# Mutating a nanobody against an anti-sigma factor antagonist

Our target was an anti-sigma factor antagonist from Gammaproteobacteria: MSLEISVIQQSDEALGLKLDGSVDSDTAPELEAMLDDMVHPSVTYLALNMSGVSFISSAGLRVVFKMLKQMKARDGQLMVTEMNPGVEKVFEVVKLMPDLSVFGSSEEMDEYLTSLQKQQNS

Our starting nanobody, numbered sequentially along its chain, was: ELQLVESGGGLVQAGGSLTVSCAASGFTSSHYFNHWSRQAPGKERELVATIYSDGRTKYADTVKGRFTISRDNAKNTLYLQMNSLKPEDTAMYYCARIVIGSIVRRYWGQGTQVTVSG

A model of the two together, with the target as the first chain:
């Protein structure tokens, strides 16, 4: 399985990624390593556009839980958008949904991220 | 042509030490990180050690305290110093470079064999 990762938005406080493919036992370590490199201590807002995510395994869920815990420890947010119904159901079953900031569209999420950066800089 | 070439593998006695290296050529990006992974026959590939773009390091529990990842940016070379080697460290060792641009790209070397006897 393959996973392509695109950087949508990056600042000192926020990181936005688009994920395309499968987040499984083969690709989750790659995603985790990339997040470990890019999520500096100053990053408190992590946004994931999941429109291209067809499947997420238990290994992938562990990466998401790790990032959620990290953002919560920094008084920040893990934000997601455009989950397909299958992925959303998995997140519901494992009780991720109450802790996530879920947006209706990638545009809405990107606007929110931008507004947070401007508020912190003003 | 983008290349990663490992070298320095070989046969070593248990308890011994070995350094493998990985020479990179053709890469132009300034934002990247590296790791070493290994694969023993019949086993899945294991991420062994990572050195991030800012110099932080991370190790698998199985090698922590025995292995050290480092790099020489002037020589564009990645190293793995392996001490207190055990037979279970026997594997093909691969270096990788992950280039962070608008698309994240992973490049692999061909691997170098490390065999630990005794």
């Amino acid at each position: 399985m393959s996973l392509e990762i695109s950087v949508i938005q990056q600042s000192d406080e926020a990181l936005g990624l688009k994920l395309d493919g499968s987040v499984d036992s083969d690709t989750a370590p790659e995603l985790e390593a990339m997040l470990d490199d890019m999520v500096h201590p100053s990053v408190t807002y992590l946004a994931l556009n999941m429109s291209g995510v067809s499947f997420i395994s238990s290994a992938g869920l562990r990466v998401v839980f790790k990032m959620l815990k990290q953002m919560k420890a920094r008084d920040g947010q893990l934000m997601v958008t455009e989950m397909n119904p299958g992925v959303e159901k998995v997140f519901e079953v494992v009780k991720l949904m109450p802790d996530l900031s879920v947006f209706g569209s990638s545009e809405e999420m990107d606007e929110y991220l931008t507004s947070l950066q401007k508020q912190q800089n003003s | 042509e983008l290349q990663l070439v490992e070298s320095g593998g070989g046969l070593v006695q248990a308890g011994g030490s070995l350094t493998v290296s990985c020479a990179a050529s053709g890469f132009t990006s300034s934002h990247y990180f590296n790791h070493w992974s290994r694969q023993a026959p019949g086993k899945e590939r294991e991420l062994v050690a990572t050195i991030y773009s800012d110099g932080r390091t991370k190790y698998a529990d199985t090698v922590k305290g025995r292995f050290t990842i480092s790099r020489d940016n002037a020589k564009n070379t990645l190293y793995l110093q392996m001490n207190s080697l055990k037979p279970e460290d026997t594997a093909m060792y691969y270096c990788a470079r992950i280039v962070i641009g608008s698309i994240v790209r992973r490049y692999w070397g061909q691997g170098t064999q490390v065999t630990v006897s005794g």

The structures and outcomes that follow were all predicted by computation, and none was measured in an experiment.

## 1. G101Y

We began in the binder's CDR3, where G101Y put a tyrosine in place of a glycine that only grazed target V7. The predicted affinity trailed that of the running best, at this point our starting design. The candidate could not be placed reliably on the target. Perhaps the loop needed glycine's flexibility or small size.

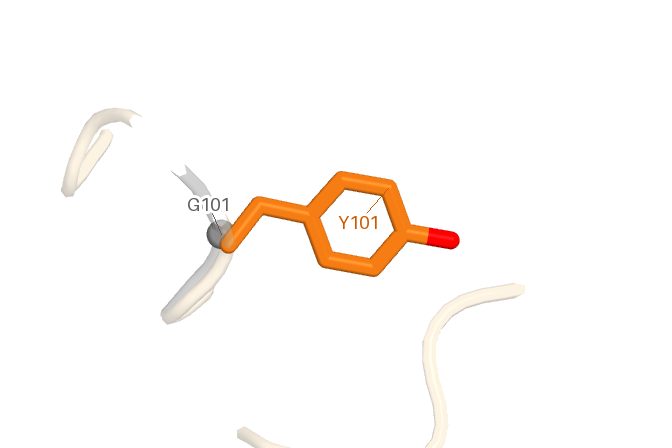
G101Y, with the old residue in gray and the new in orange; target residues, blue in close-ups, were too distant to draw. Here and below, any dashes link polar atoms that lie close in one sampled model; the text follows the consensus of the predictions, so the two can differ.

## 2. R105Y

Further along CDR3, R105Y replaced an arginine that had no lasting contact with the target. Applied to the running best, it favored binding in the prediction, and it was carried forward. The tyrosine made no lasting contact either, but its neighbor R106 gained a hydrogen bond to the backbone of target L3. The benefit may therefore have been indirect, through the way the loop sat.

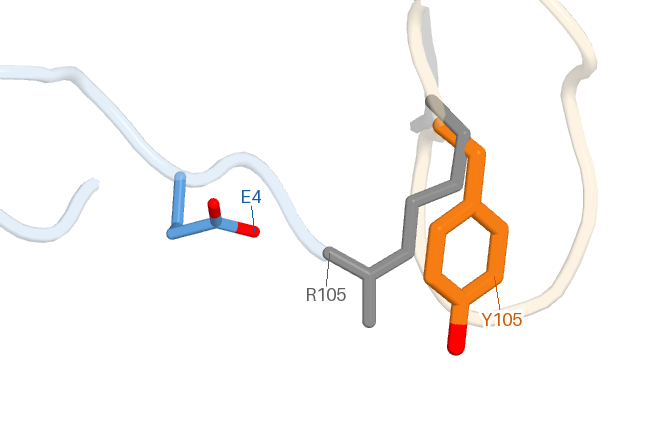
R105Y, shown with target E4.

## 3. H35D

In CDR1, H35 donated or accepted a hydrogen bond with target E30, and H35D made it an aspartate. There was reason to expect much weaker binding. The aspartate found no stable partner, and although binder I103 now rested against target E4, binder R106 lost its bond to target L3. An acid facing a glutamate had probably replaced attraction with repulsion.

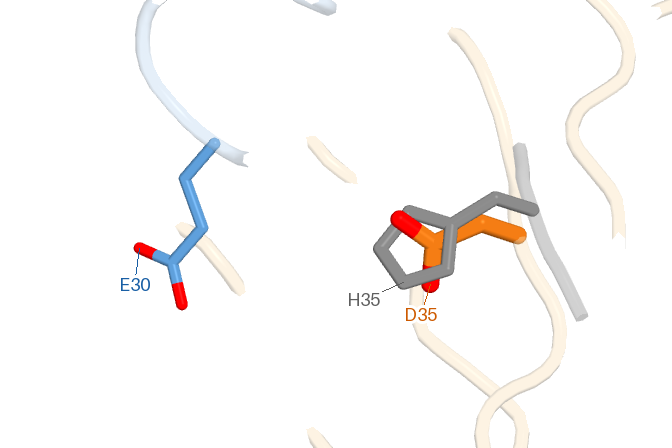
H35D, shown with target E30.

## 4. Y52L

Y52L took us to CDR2, where the tyrosine lay against A33, D36 and D37 on the target's helix and hydrogen-bonded to D36. The computed affinity exceeded that of the running best, so leucine was kept. It touched target D36 and D37 without that bond, while binder K58 settled against D36 and gave up a salt bridge to target E32. Apparently a more compact side chain fitted well enough to outweigh those losses.

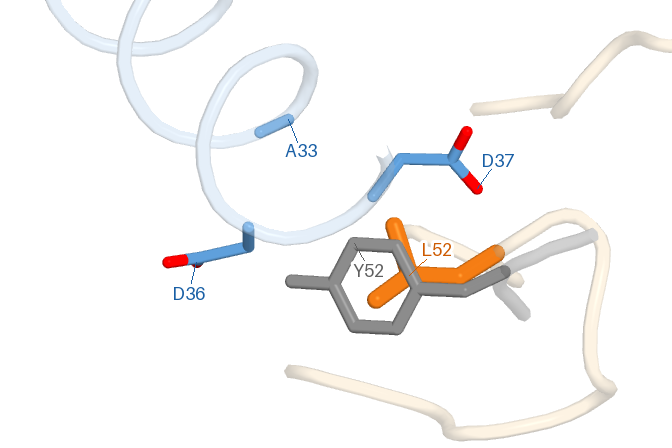
Y52L beside target A33, D36 and D37.

## 5. F33R/G101D

This candidate brought in two charges, F33R/G101D. In CDR1, F33 had covered target A33, M34 and D37, while G101 in CDR3 just brushed target V7. Together the mutations were predicted to disfavor binding strongly, and no dependable arrangement of the complex emerged. Losing a nonpolar ring could have been costly, as could losing the glycine, but we could not separate the two.

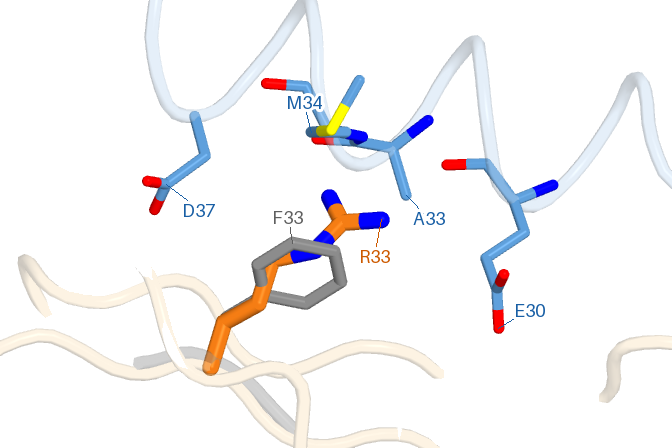
F33R, with the candidate laid onto the earlier design's pose, beside target E30, A33, M34 and D37.

## 6. N34D

N34D changed a CDR1 asparagine that made no consistent contact with the target. There was reason to expect binding to be neither appreciably stronger nor weaker, and the running best stayed as it was. The aspartate also stayed out of the interface, which may be why its charge mattered so little.

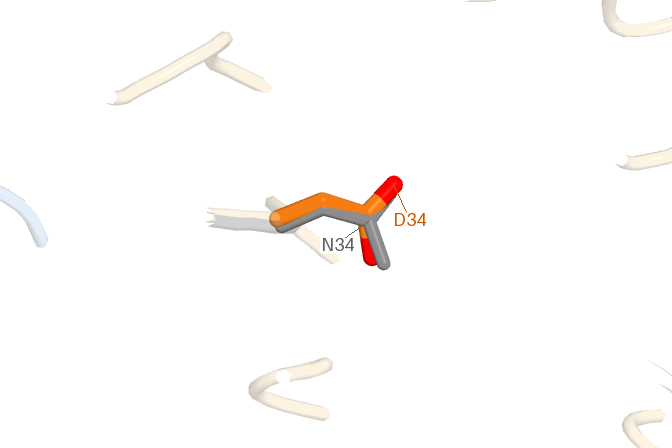
N34D, with no target residue near enough to draw.

## 7. H35T/L52A

H35T/L52A shortened two side chains: the CDR1 histidine bonded to target E30, and the CDR2 leucine resting on target D36 and D37. The predicted affinity fell far behind that of the running best, and the binder's placement became uncertain. Both replacements may have been too short to reach the helix, though neither was tried alone.

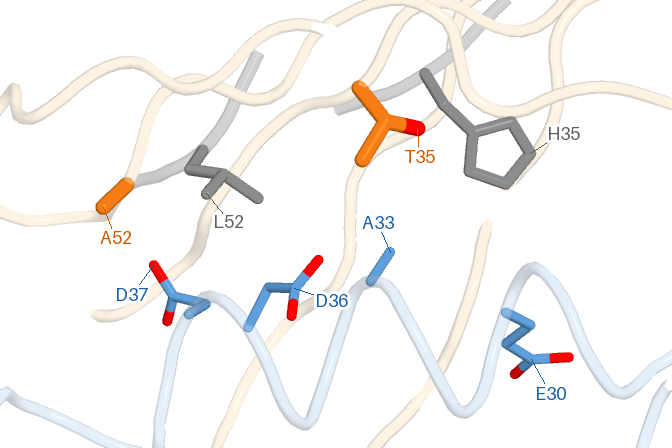
H35T/L52A, shown with target E30, A33, D36 and D37.

## 8. S30G/K58R

Next came S30G/K58R. In CDR1, S30 had no regular partner on the target, whereas K58 in CDR2 leaned on target D36 and formed a salt bridge with it. The pair favored binding in the model, and both joined the running best. The glycine made no steady contact, and the arginine kept the bridge without the packing. Arginine's broad charged group may have suited the aspartate, or glycine may have eased CDR1; the credit could belong to either.

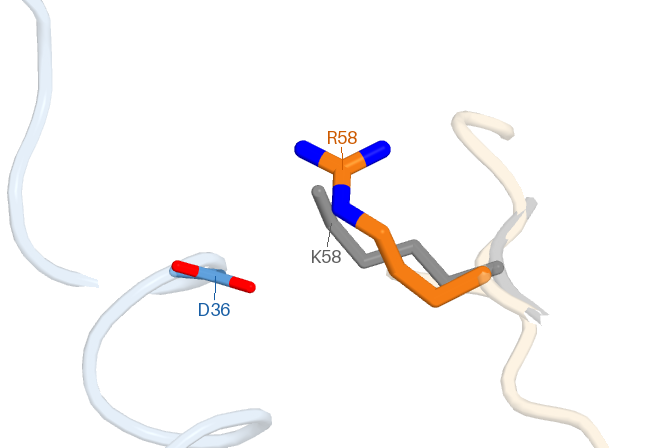
K58R, shown with target D36.

## 9. H31R

H31R put an arginine into CDR1, where the histidine hydrogen-bonded to target D37. There was reason to expect weaker binding. And yet the arginine formed both a salt bridge with D37 and a hydrogen bond to its backbone. Those contacts looked attractive, and they did not explain the result.

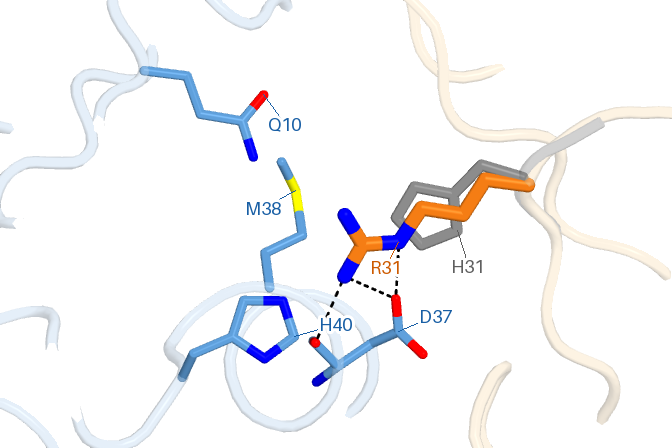
H31R among target Q10, D37, M38 and H40.

## 10. V104A

V104A trimmed a CDR3 valine that paired backbone to backbone with I5, on a target strand, and nestled against target I5 and M34. The modelled affinity trailed that of the running best. Alanine preserved the backbone hydrogen bond and the M34 contact but no longer packed against I5. That suggested valine's branches had been filling useful nonpolar space between strand and helix.

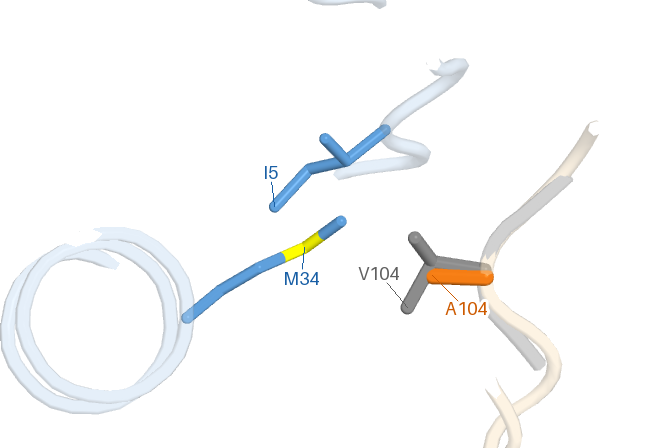
V104A beside target I5 and M34.

## 11. L52Y

L52Y returned the starting tyrosine to CDR2, where leucine lay against target D36 and D37. Applied to the running best, it was computed to disfavor binding. The contact with target A33 and the hydrogen bond to D36 both came back. As in our earlier comparison, the extra contacts seemed not to pay for accommodating the ring.

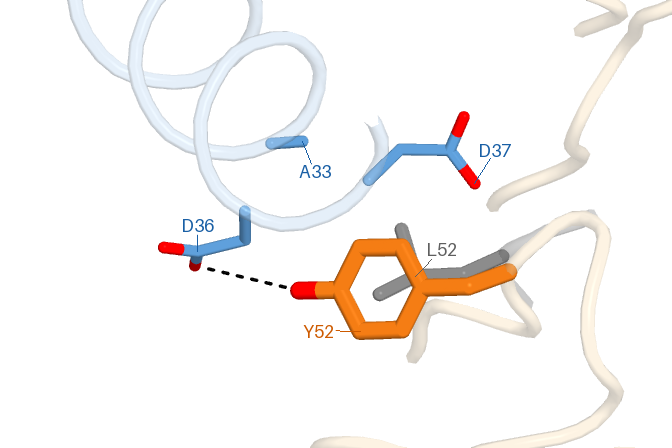
L52Y beside target A33, D36 and D37.

## 12. S102F/R106K

Both mutations in S102F/R106K fell in CDR3. S102 shared a backbone hydrogen bond with target V7, while R106 bonded to the backbone of target L3 and lay along target E30, forming a salt bridge. There was reason to expect far weaker binding, and the model settled on no trustworthy complex. Phenylalanine might have disturbed the strand pairing, or lysine might have lacked arginine's hydrogen-bonding reach, but the candidate isolated neither effect.

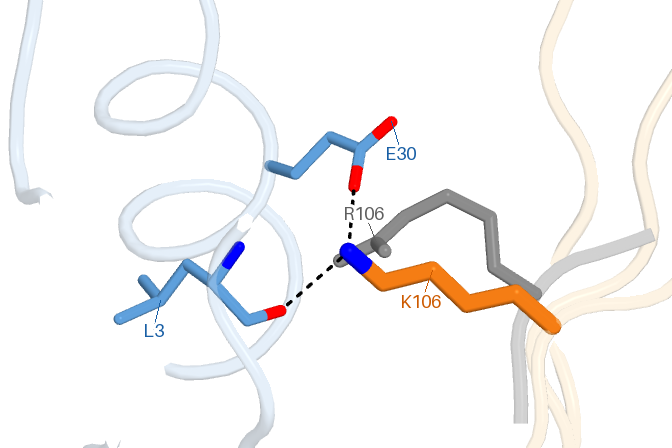
R106K, shown with target L3 and E30.

## 13. F33Y

F33Y added just a hydroxyl to the CDR1 ring that sat over target A33, M34 and D37. The predicted affinity dropped far below that of the running best. The ring kept its partners, and the losses appeared elsewhere: binder H35 and I98 both let go of target E30, and framework E44 lost its hydrogen bond to target S25. Making room for the hydroxyl may have shifted the whole binder.

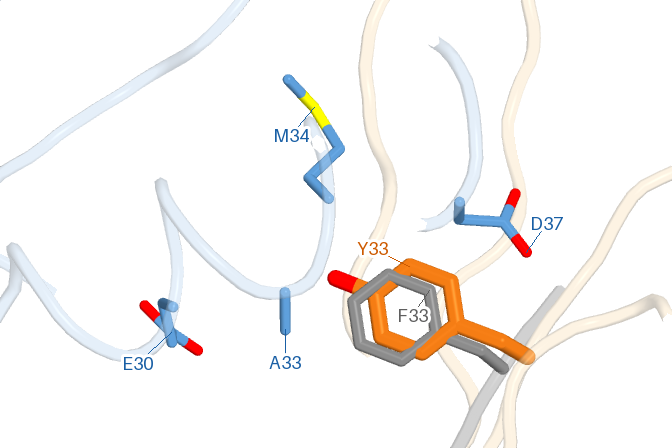
F33Y among target E30, A33, M34 and D37.

## 14. L52F

Back in CDR2, L52F exchanged the leucine touching target D36 and D37 for phenylalanine. By prediction, the mutation disfavored binding. The ring added a contact with target A33, while binder R58 pressed against D36 and came near the like charge of target K66. With phenylalanine and tyrosine both behind leucine, aromatic bulk looked like the shared problem.

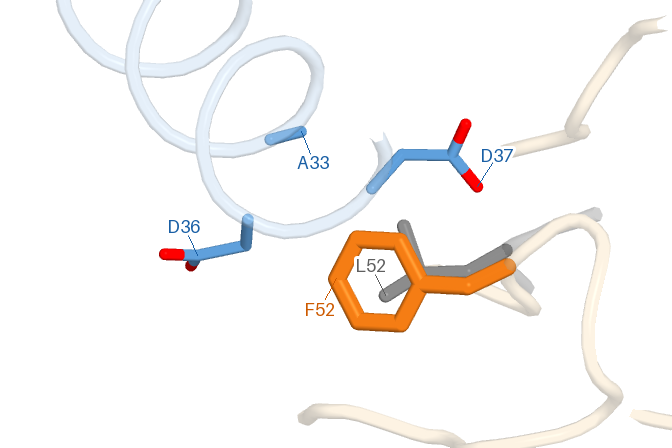
L52F beside target A33, D36 and D37.

## 15. R58A

R58A cut back the CDR2 arginine that formed a salt bridge with target D36. There was reason to expect that this made binding weaker. Alanine had no sustained contact with the target, so the missing charge pair was the simplest explanation.

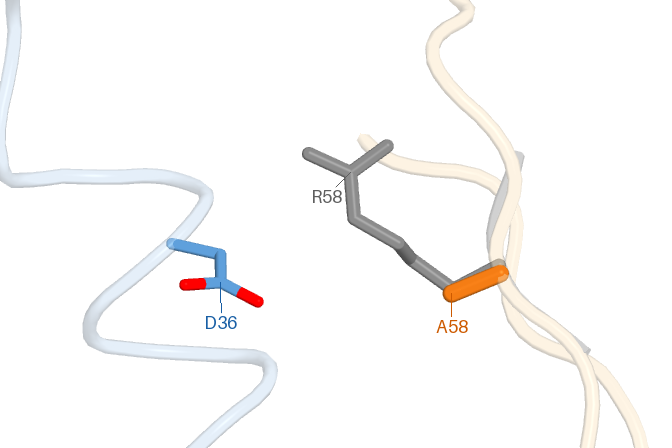
R58A, shown with target D36.

## 16. L52K

L52K placed a positive charge in CDR2, where leucine met the target's acidic D36 and D37. The computed affinity trailed that of the running best by a wide margin, and the complex was too uncertain for us to read contacts. Perhaps this snug spot stripped water from lysine's charge without offering the geometry for a salt bridge.

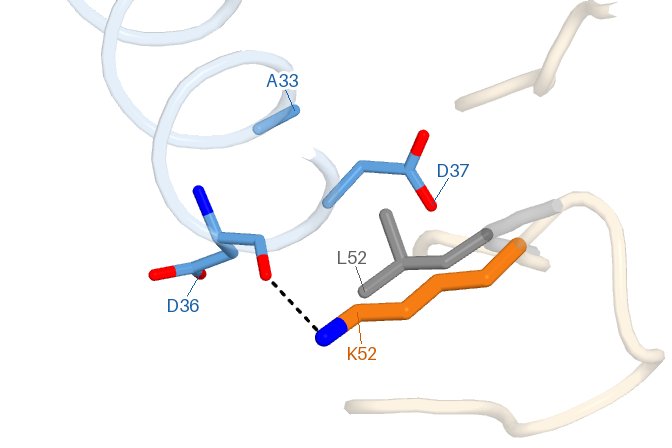
L52K beside target A33, D36 and D37.

## 17. I98H

In CDR3, I98H swapped an isoleucine lying against target E30 for histidine. Applied to the running best, it was predicted to disfavor binding. The new histidine still touched E30, but binder H35 lost its hydrogen bond to that glutamate. The polar ring may have unsettled an arrangement that isoleucine supported.

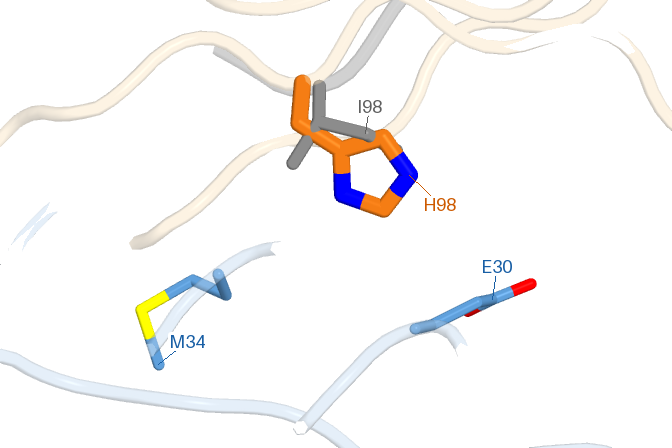
I98H, shown with target E30 and M34.

## The overall best and what the predictions favored

The best design carried S30G/Y52L/K58R/R105Y. Its predicted binding was far better than the start's, and its interface was modelled with moderate confidence.

Its sequence was: ELQLVESGGGLVQAGGSLTVSCAASGFTSGHYFNHWSRQAPGKERELVATILSDGRTRYADTVKGRFTISRDNAKNTLYLQMNSLKPEDTAMYYCARIVIGSIVYRYWGQGTQVTVSG

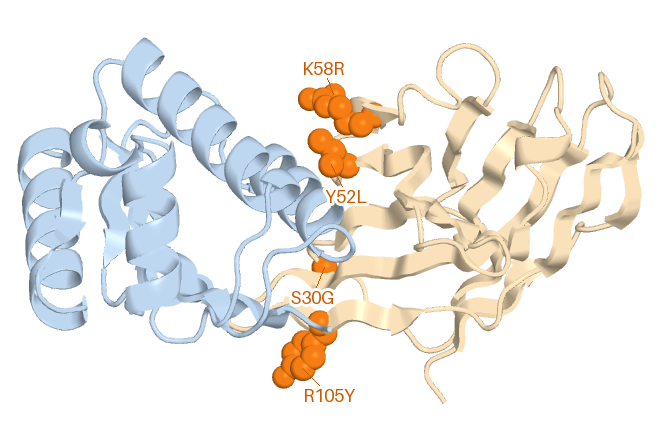
The whole final complex, with the target pale blue, the binder pale orange and the side chains that differed from the start as orange spheres.

So what did this target want? Along its acidic helix, the predictions favored well-placed polar partners: binder H35 and R106 for target E30, binder H31 for target D37, and a positive side chain at binder position 58 for target D36. Binder S53 and R56 added hydrogen bonds there, though neither was varied.

Among those polar contacts, the predictions favored nonpolar side chains of closely matched size: phenylalanine at binder position 33, leucine at 52 and isoleucine at 98. At the target's strand, binder S102 and V104 supplied backbone pairing with target V7 and I5, and valine was preferred to alanine at 104. Just off the interface, tyrosine was preferred to arginine at binder position 105, and glycine to tyrosine at 101.

The predictions argued against giving the binder an acid at 35, a hydroxyl on the ring at 33, an aromatic ring at 52 or histidine at 98. They also argued against adding positive charge simply because the helix was acidic, since arginine at 31 and lysine at 52 both fell behind the residues they replaced.